Engineer: How does a small protein grip a site where greasy side chains sit among charged groups and backbone that needs hydrogen bonds? This site spans loops and strands of a bacterial HEAT repeat domain-containing protein.

The target is: MKTTLSAALICLFLSTPAMSRPLDPAPLDASQFNLGLVGFAGEISPAERHLEAMLRRPEANAVLLSVIDDPRRSPVAKLYALCGLKRMGSGGYEAALVKLRGFEGQVSVMLGDQMFQEDIREAADRIENLECSEGG

The starting 92-residue minibinder is: RRKRKPVDFPAFEFPNPDGGVTVLPVDPEYAEKHAAQARPYIEEIVAEHGPLDADEFLRHLEALKRARGKPPLSEFSLRLAAILFNQYRAAQ

The predicted pose of the binder on its target:
């Protein structure tokens, strides 16, 4: 009497999670640090729109902190990252603010439909005092 | 000392349709972006209201922007919009 155990071939399809695109901070390296409605059309800048999209992702905090510390990222990208850290109430915001207040130099900004040069430290202070409030 | 300095651009000459030039201190890349943003407004206003002069165009432009909740234009941008409108008309 032979008992053949038929191994039931269970074809388990391993469901792979859908791959989302890596969160890319490169679009924050714009030529200008623009917040709110700017230019002739009164539109949100592409870089600020990209920042808003990044903030909807769970990895945003880590990526924005990495922008602050990356010497290859522009001052404009770092200011957008600081803004994002403030908007999300990140625990890393205060340290990032201190780092940006240590920078020398200027950035191009558009305030409404007019262009200016702004000291990087003054732009960081404007974020702290006036802009990028949590929940908006 | 100011916190911010206006960007200092070389004077850019805009040809007038009736001859002569209008001179504004504007970055050429900024002027091109402005023109691209203005074009849909010009086309929309002309389609709605027919032939206009520049003063009528600017009144409609400001009204349209206000109706859409957009910030008002500076005097600089209103002058640029008038130049762009006159160039559009001359090209028709």
């Amino acid at each position: 009497m032979k008992t053949t155990l038929s191994a039931a071939l269970i074809c388990l399809f391993l469901s792979t999670p859908a791959m989302s695109r890596p969160l890319d901070p490169a679009p924050l390296d714009a030529s200008q640090f623009n917040l709110g409605l700017v230019g002739f059309a009164g539109e949100i800048s592409p870089a600020e729109r990209h920042l808003e999209a990044m903030l909807r992702r769970p990895e945003a905090n880590a990526v924005l902190l990495s922008v602050i510390d990356d010497p290859r990222r522009s001052p404009v990208a770092k200011l957008y990252a600081l803004c994002g850290l403030k908007r999300m109430g990140s625990g890393g915001y205060e340290a990032a603010l201190v780092k940006l207040r240590g920078f020398e130099g200027q950035v191009s900004v558009m305030l409404g439909d007019q262009m200016f040069q702004e000291d990087i430290r003054e732009a960081a202070d404007r974020i702290e005092n006036l802009e990028c409030s949590e929940g908006g | 000392r100011r916190k911010r300095k206006p960007v200092d651009f070389p004077a850019f000459e805009f040809p007038n349709p009736d001859g002569g030039v209008t001179v504004l201190p504007v970055d050429p890349e900024y002027a091109e972006k402005h023109a691209a943003q203005a074009r849909p407004y010009i086309e929309e206003i002309v389609a709605e209201h027919g032939p206009l002069d520049a003063d009528e165009f600017l009144r409609h432009l400001e009204a349209l922007k206000r109706a859409r909740g957009k910030p008002p234009l500076s005097e600089f941008s209103l002058r640029l919009a008038a130049i762009l409108f006159n160039q559009y008309r001359a090209a028709q």

Analyst: All structures and binding effects here are computed predictions, not measurements. The binder's helices surround target loop residue F40, its N-terminal loop runs along the strand carrying target M115 to E118, and its S74 and S77 hydrogen-bond to target D113. Each step mutates the parent, meaning the best binder so far.

Engineer: Rate Y30L, Q37R and L80F together as positive, negative or null for affinity.

Analyst: Negative, the prediction says. In helix 1, binder Y30 touches target M110 and M115, and binder Q37 hydrogen-bonds to the backbone of target F40 and A41. Binder L80, in helix 3, has no lasting contact. The mutant cannot be placed reliably, so blame stays unassigned. The parent remains.

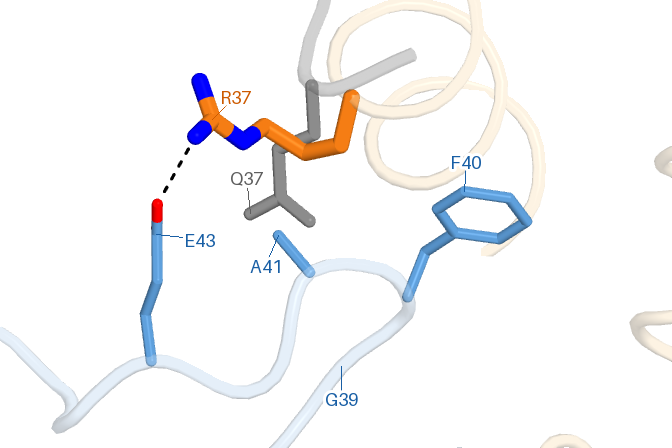
Q37R near target G39, F40, A41 and E43, with the old side chain gray, the new one orange and target residues blue. The close-ups each come from a single predicted structure, whose polar contacts are dashed; only those that persist from model to model count as bonds in the text.

Engineer: If A81L goes into the binder, is the complex more or less stable?

Analyst: Less stable, as modelled, so alanine stays. Binder A81, in helix 3, lies against target F40. Leucine's placement is uncertain, but it may crowd the space that ring occupies.

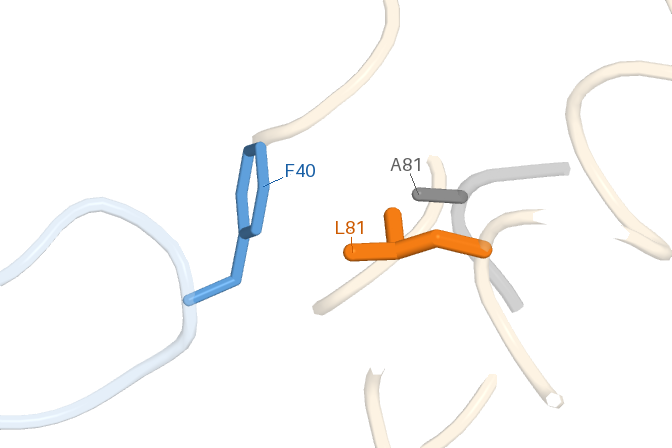
A81L beside target F40.

Engineer: Is R4Y deleterious to binding?

Analyst: No, it is predicted to be about neutral, and is not kept. Binder loop residue R4 rests on target L111 and F116 and forms a salt bridge with E118, but sits near the target's positive R126. Losing attraction and repulsion together might balance out, though tyrosine's contacts are unresolved.

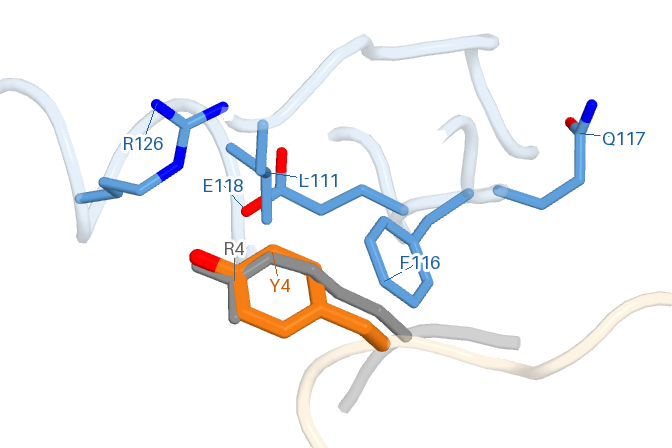
R4Y among target L111, F116, E118 and R126.

Engineer: Does binding survive K65F intact?

Analyst: No, predicted binding weakens, and lysine stays. From helix 2, binder K65 hydrogen-bonds to the backbone of target F40. No dependable structure emerges, but a phenyl ring cannot donate that bond, which may explain the loss.

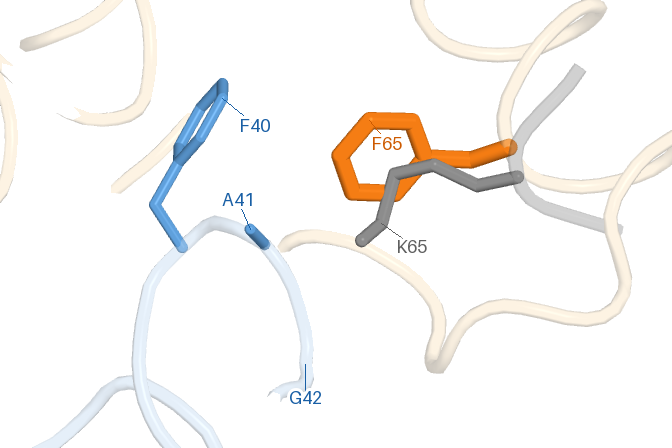
K65F near target F40, A41 and G42.

Engineer: Do H34W and S77Y render the binder less effective?

Analyst: Yes, less effective in the prediction, so neither is kept. Binder H34, in helix 1, touches target F40, while binder S77, in helix 3, bonds to target D113. Larger rings may not fit, but their arrangement is unclear and their effects cannot be separated.

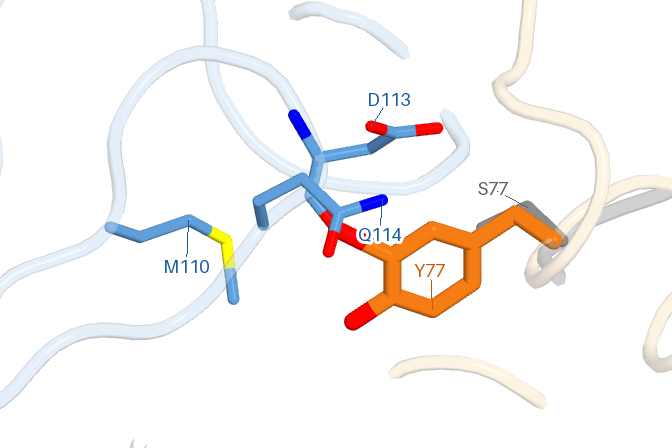
S77Y with target M110, D113 and Q114.

Engineer: How do you rate L61I, K65F and L73M for affinity?

Analyst: Negative, by computation, leaving the parent unchanged. Binder L61 in helix 2 and L73 in the following loop both flank target F40. The new contacts are uncertain. K65F is already unfavorable alone, so this step says little about its companions.

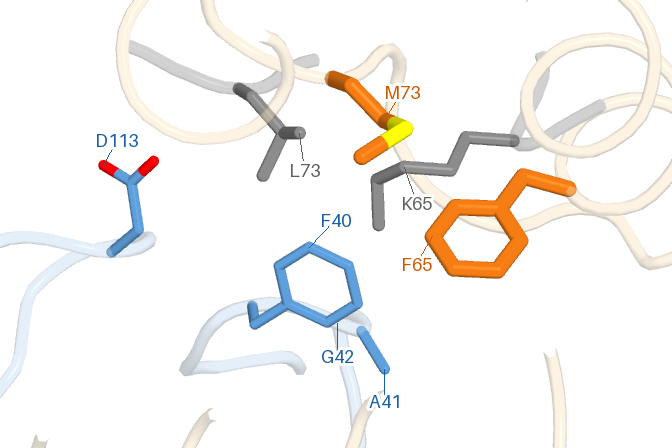
K65F and L73M near target F40, A41, G42 and D113.

Engineer: Would F9Y make the complex more or less stable?

Analyst: About equally stable, as predicted, so the parent stands. Binder F9, in the N-terminal loop, leans on target M115. Tyrosine retains the aromatic ring and might do likewise, although no trustworthy structure confirms it.

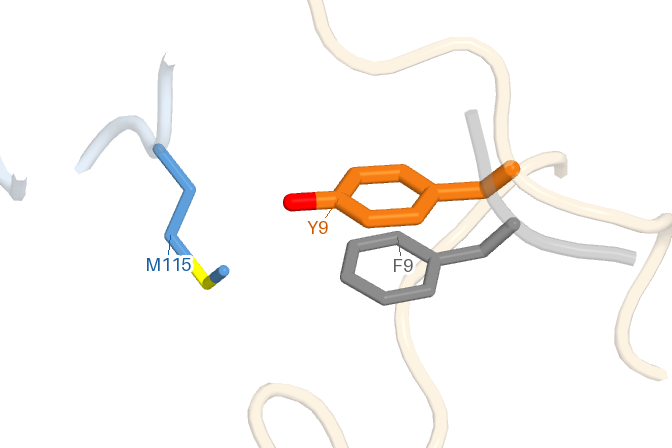
F9Y beside target M115.

Engineer: Is V7M with L73V deleterious?

Analyst: Yes, it is predicted to be, and both are dropped. Binder loop residue V7 contacts target M115 and F116, while binder L73 meets target F40. Methionine might fit the strand poorly, or the shorter valine might miss the ring; the modelled complex is too uncertain to say.

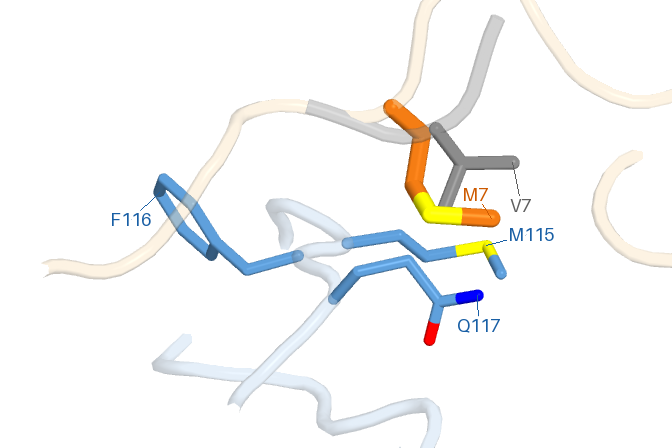
V7M alongside target M115, F116 and Q117.

Engineer: Does binding survive Y41F intact?

Analyst: Yes, and it is predicted to improve. Binder Y41, in helix 1, touches target F40; phenylalanine keeps that contact and adds target A41. Removing the hydroxyl plausibly lets the ring settle against this nonpolar patch. Although binder V7 loses touch with target M115, this mutant becomes the parent.

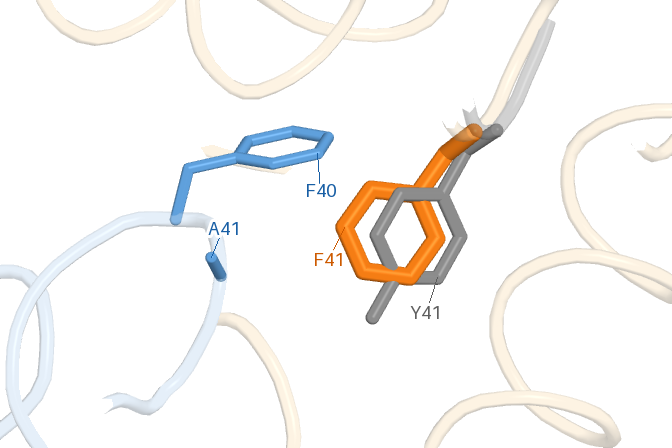
Y41F with target F40 and A41.

Engineer: Does P71M render this parent less effective?

Analyst: Yes, far less effective, as modelled, so proline stays. Binder P71 meets target L37 from the loop between helices 2 and 3. Methionine's position is unresolved, but proline restricts the backbone and may hold that loop in shape for binding.

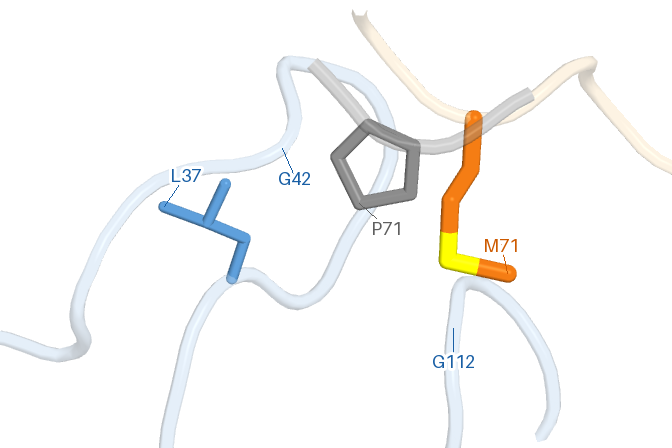
P71M near target L37, G42 and G112.

Engineer: Rate R4F, H34I and A38F together: positive, negative or null?

Analyst: Strongly negative for predicted affinity, and none is kept. R4F removes the charge that pairs with target E118, while binder H34 and A38, in helix 1, border target F40. A ring replacing alanine could obstruct that pocket, but without a reliable structure or separate mutations, this is conjecture.

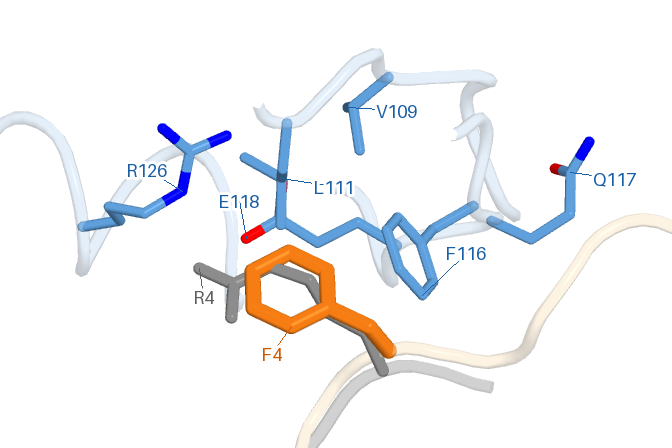
R4F among target V109, L111, F116, E118 and R126.

Engineer: With K3H, is the complex more or less stable?

Analyst: About equally stable by prediction, so the parent holds. Binder K3, near the N-terminus, only grazes target E122, and histidine finds no consistent partner. Binder K70 also stops packing against target G42, apparently at little cost.

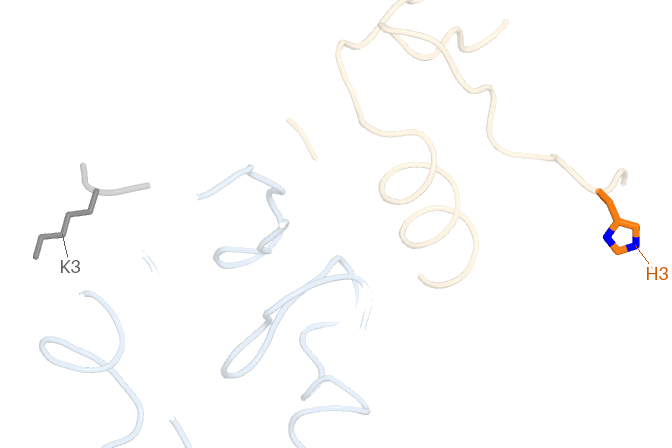
K3H, with the old binder laid onto the new pose and no target residue close enough to draw.

Engineer: Are F41W, K65R and K70E deleterious together?

Analyst: Yes, severely so in the prediction, and all are discarded. Binder F41 lies against target F40 and A41, while binder K65 and loop residue K70 bond to the backbone of target F40 and G42, respectively. Tryptophan and arginine add bulk, and glutamate's side chain cannot donate a hydrogen bond as lysine's can. Any could matter, since the new geometry is unknown.

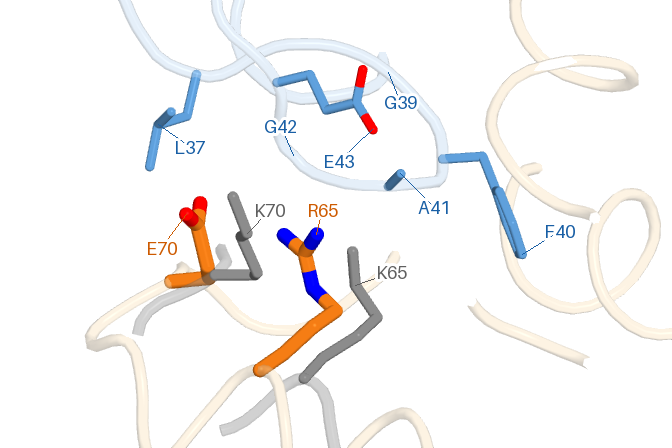
K70E and K65R near target L37, F40, G42 and E43.

Engineer: Does binding come through Y30I and H34D intact?

Analyst: Yes, and modelled binding improves, so both enter the parent. Binder I30 keeps contact with target M115 but gives up target M110 and the bond to the D113 backbone. Binder D34 still touches target F40, though binder L61 no longer does. Meanwhile, binder V7 regains packing with target M115 and adds a backbone hydrogen bond to it. Smaller side chains may let the binder lie closer along the strand, but neither mutation earns the credit alone.

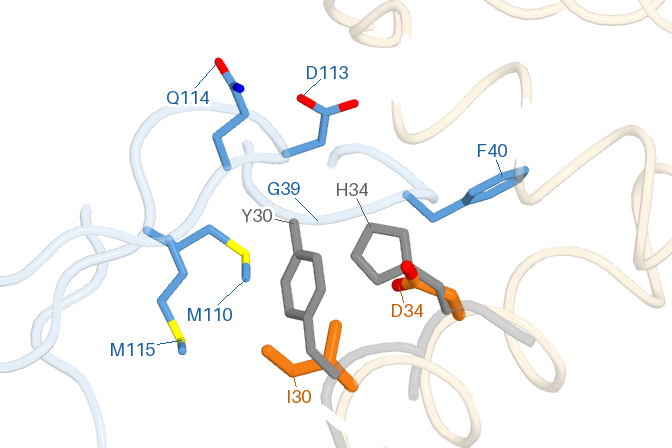
Y30I and H34D with target F40, M110, D113 and M115.

Engineer: Do A38F and S74T make the binder less effective?

Analyst: Yes, much less, by computation, so the parent stays. Binder A38 adjoins target F40, and binder loop residue S74 bonds to target D113 through backbone and side chain while touching Q114. The mutant has no convincing placement. A38F again accompanies a large loss, which suggests crowding without clearing S74T.

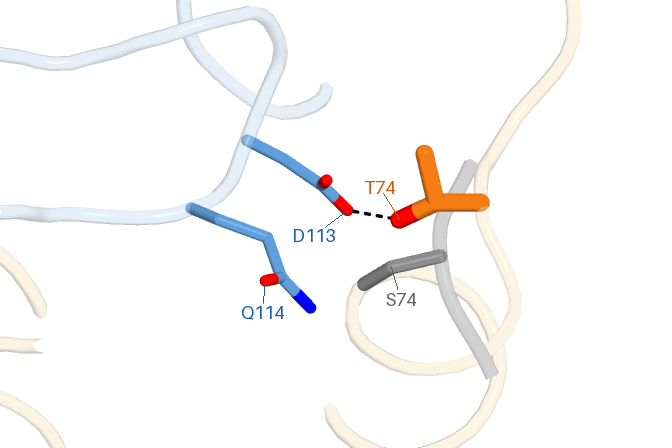
S74T beside target D113 and Q114.

Engineer: What is your affinity rating for D34F, S77L and A81Y?

Analyst: Strongly negative, as predicted, and none carries forward. Binder D34 and A81 line the pocket for target F40, where added rings may compete for room. Leucine also lacks the hydroxyl that binder S77 offers target D113. These are inferences from the parent, as the new contacts are undetermined.

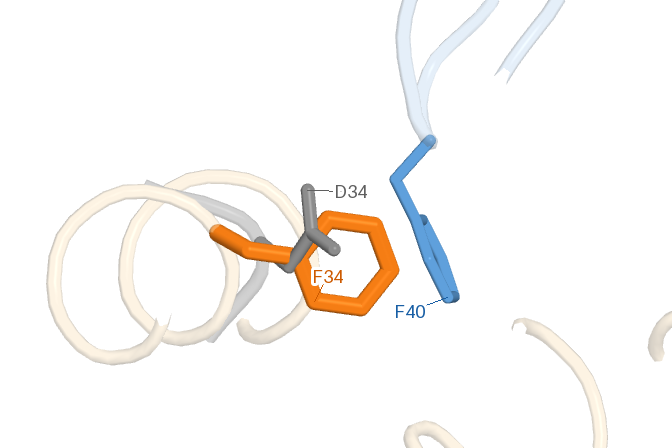
D34F near target F40, with the variant laid onto the earlier design's pose.

Engineer: If P6L, F76V and S77T go in, is the complex more or less stable?

Analyst: Far more stable in the prediction, making this the parent. In the N-terminal loop, binder L6 keeps proline's contact with target F116 and adds Q114. Binder T77 retains the bond to target D113 and now packs against it and target F40, plausibly through its extra methyl group. Binder position 76, in helix 3, has no persistent contact before or after. Elsewhere, binder V7 reaches target Q117 and binder L61 returns to target F40. The gain belongs to the combination.

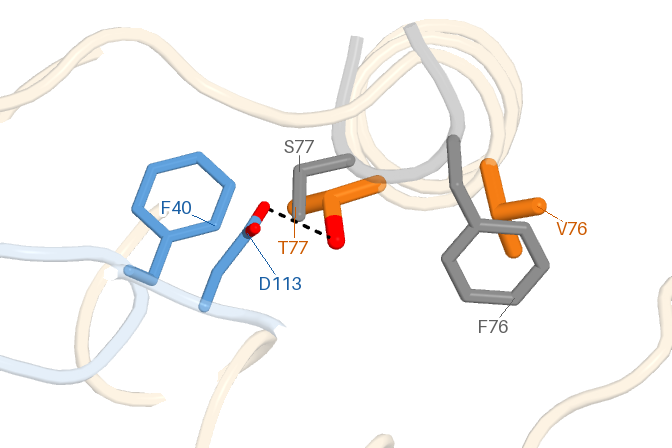
S77T and F76V with target F40 and D113.

Engineer: Is R2P with Q37E deleterious?

Analyst: No, it is computed to be roughly neutral, and the parent is retained. Proline loses the contact that binder R2, at the N-terminus, makes with target E122, and binder V7 slips from target Q117. Binder E37 keeps glutamine's packing and backbone bonds at target F40 and A41, perhaps because either side chain can accept hydrogen bonds.

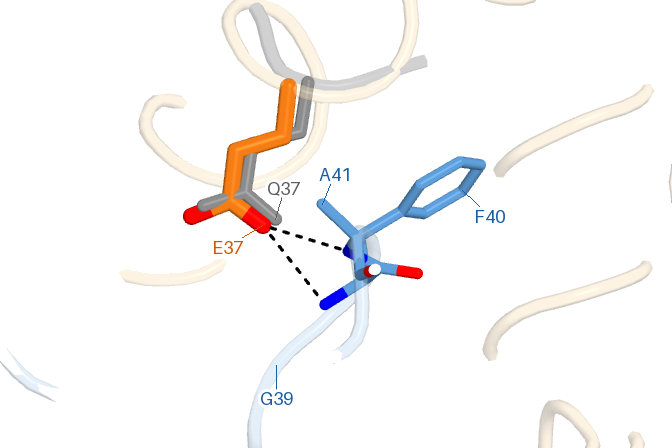
Q37E beside target G39, F40 and A41.

Engineer: Which design is best overall?

Analyst: The one carrying P6L, Y30I, H34D, Y41F, F76V and S77T, predicted to bind far better than the start. Its sequence is: RRKRKLVDFPAFEFPNPDGGVTVLPVDPEIAEKDAAQARPFIEEIVAEHGPLDADEFLRHLEALKRARGKPPLSEVTLRLAAILFNQYRAAQ

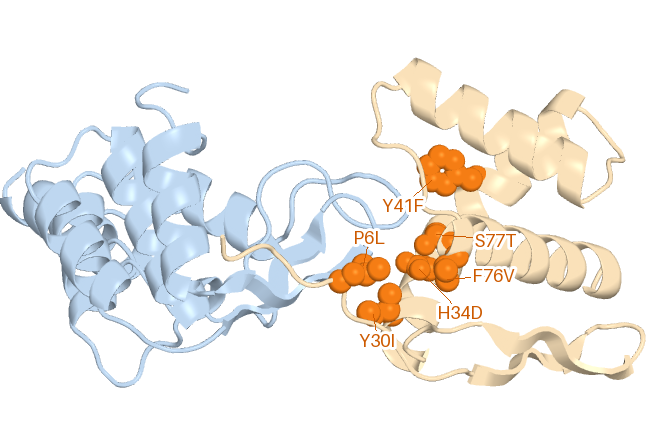
The whole final complex, with the target pale blue, the binder pale orange and side chains that differ from the start as orange spheres.

Engineer: What does this target want from a binder?

Analyst: The predictions favor a snug pocket around target F40, lined by binder F41, L61 and L73, with small A38 and A81 and compact D34. Binder Q37, K65 and K70 supply hydrogen bonds to that target loop's backbone, with proline preferred at binder position 71. Target D113 is served by small hydroxyl side chains, binder S74 and T77.

Along the target strand, they favor backbone pairing through binder K5 and V7, with nonpolar packing from binder L6, V7 and F9. Binder positions 2 to 4 appear more tolerant. They disfavor replacing binder P71 with methionine or K65 with phenylalanine, and enlarging A81. Bulky side chains at binder positions 34, 38 and 77 also look best avoided, although that evidence comes only from combined mutations.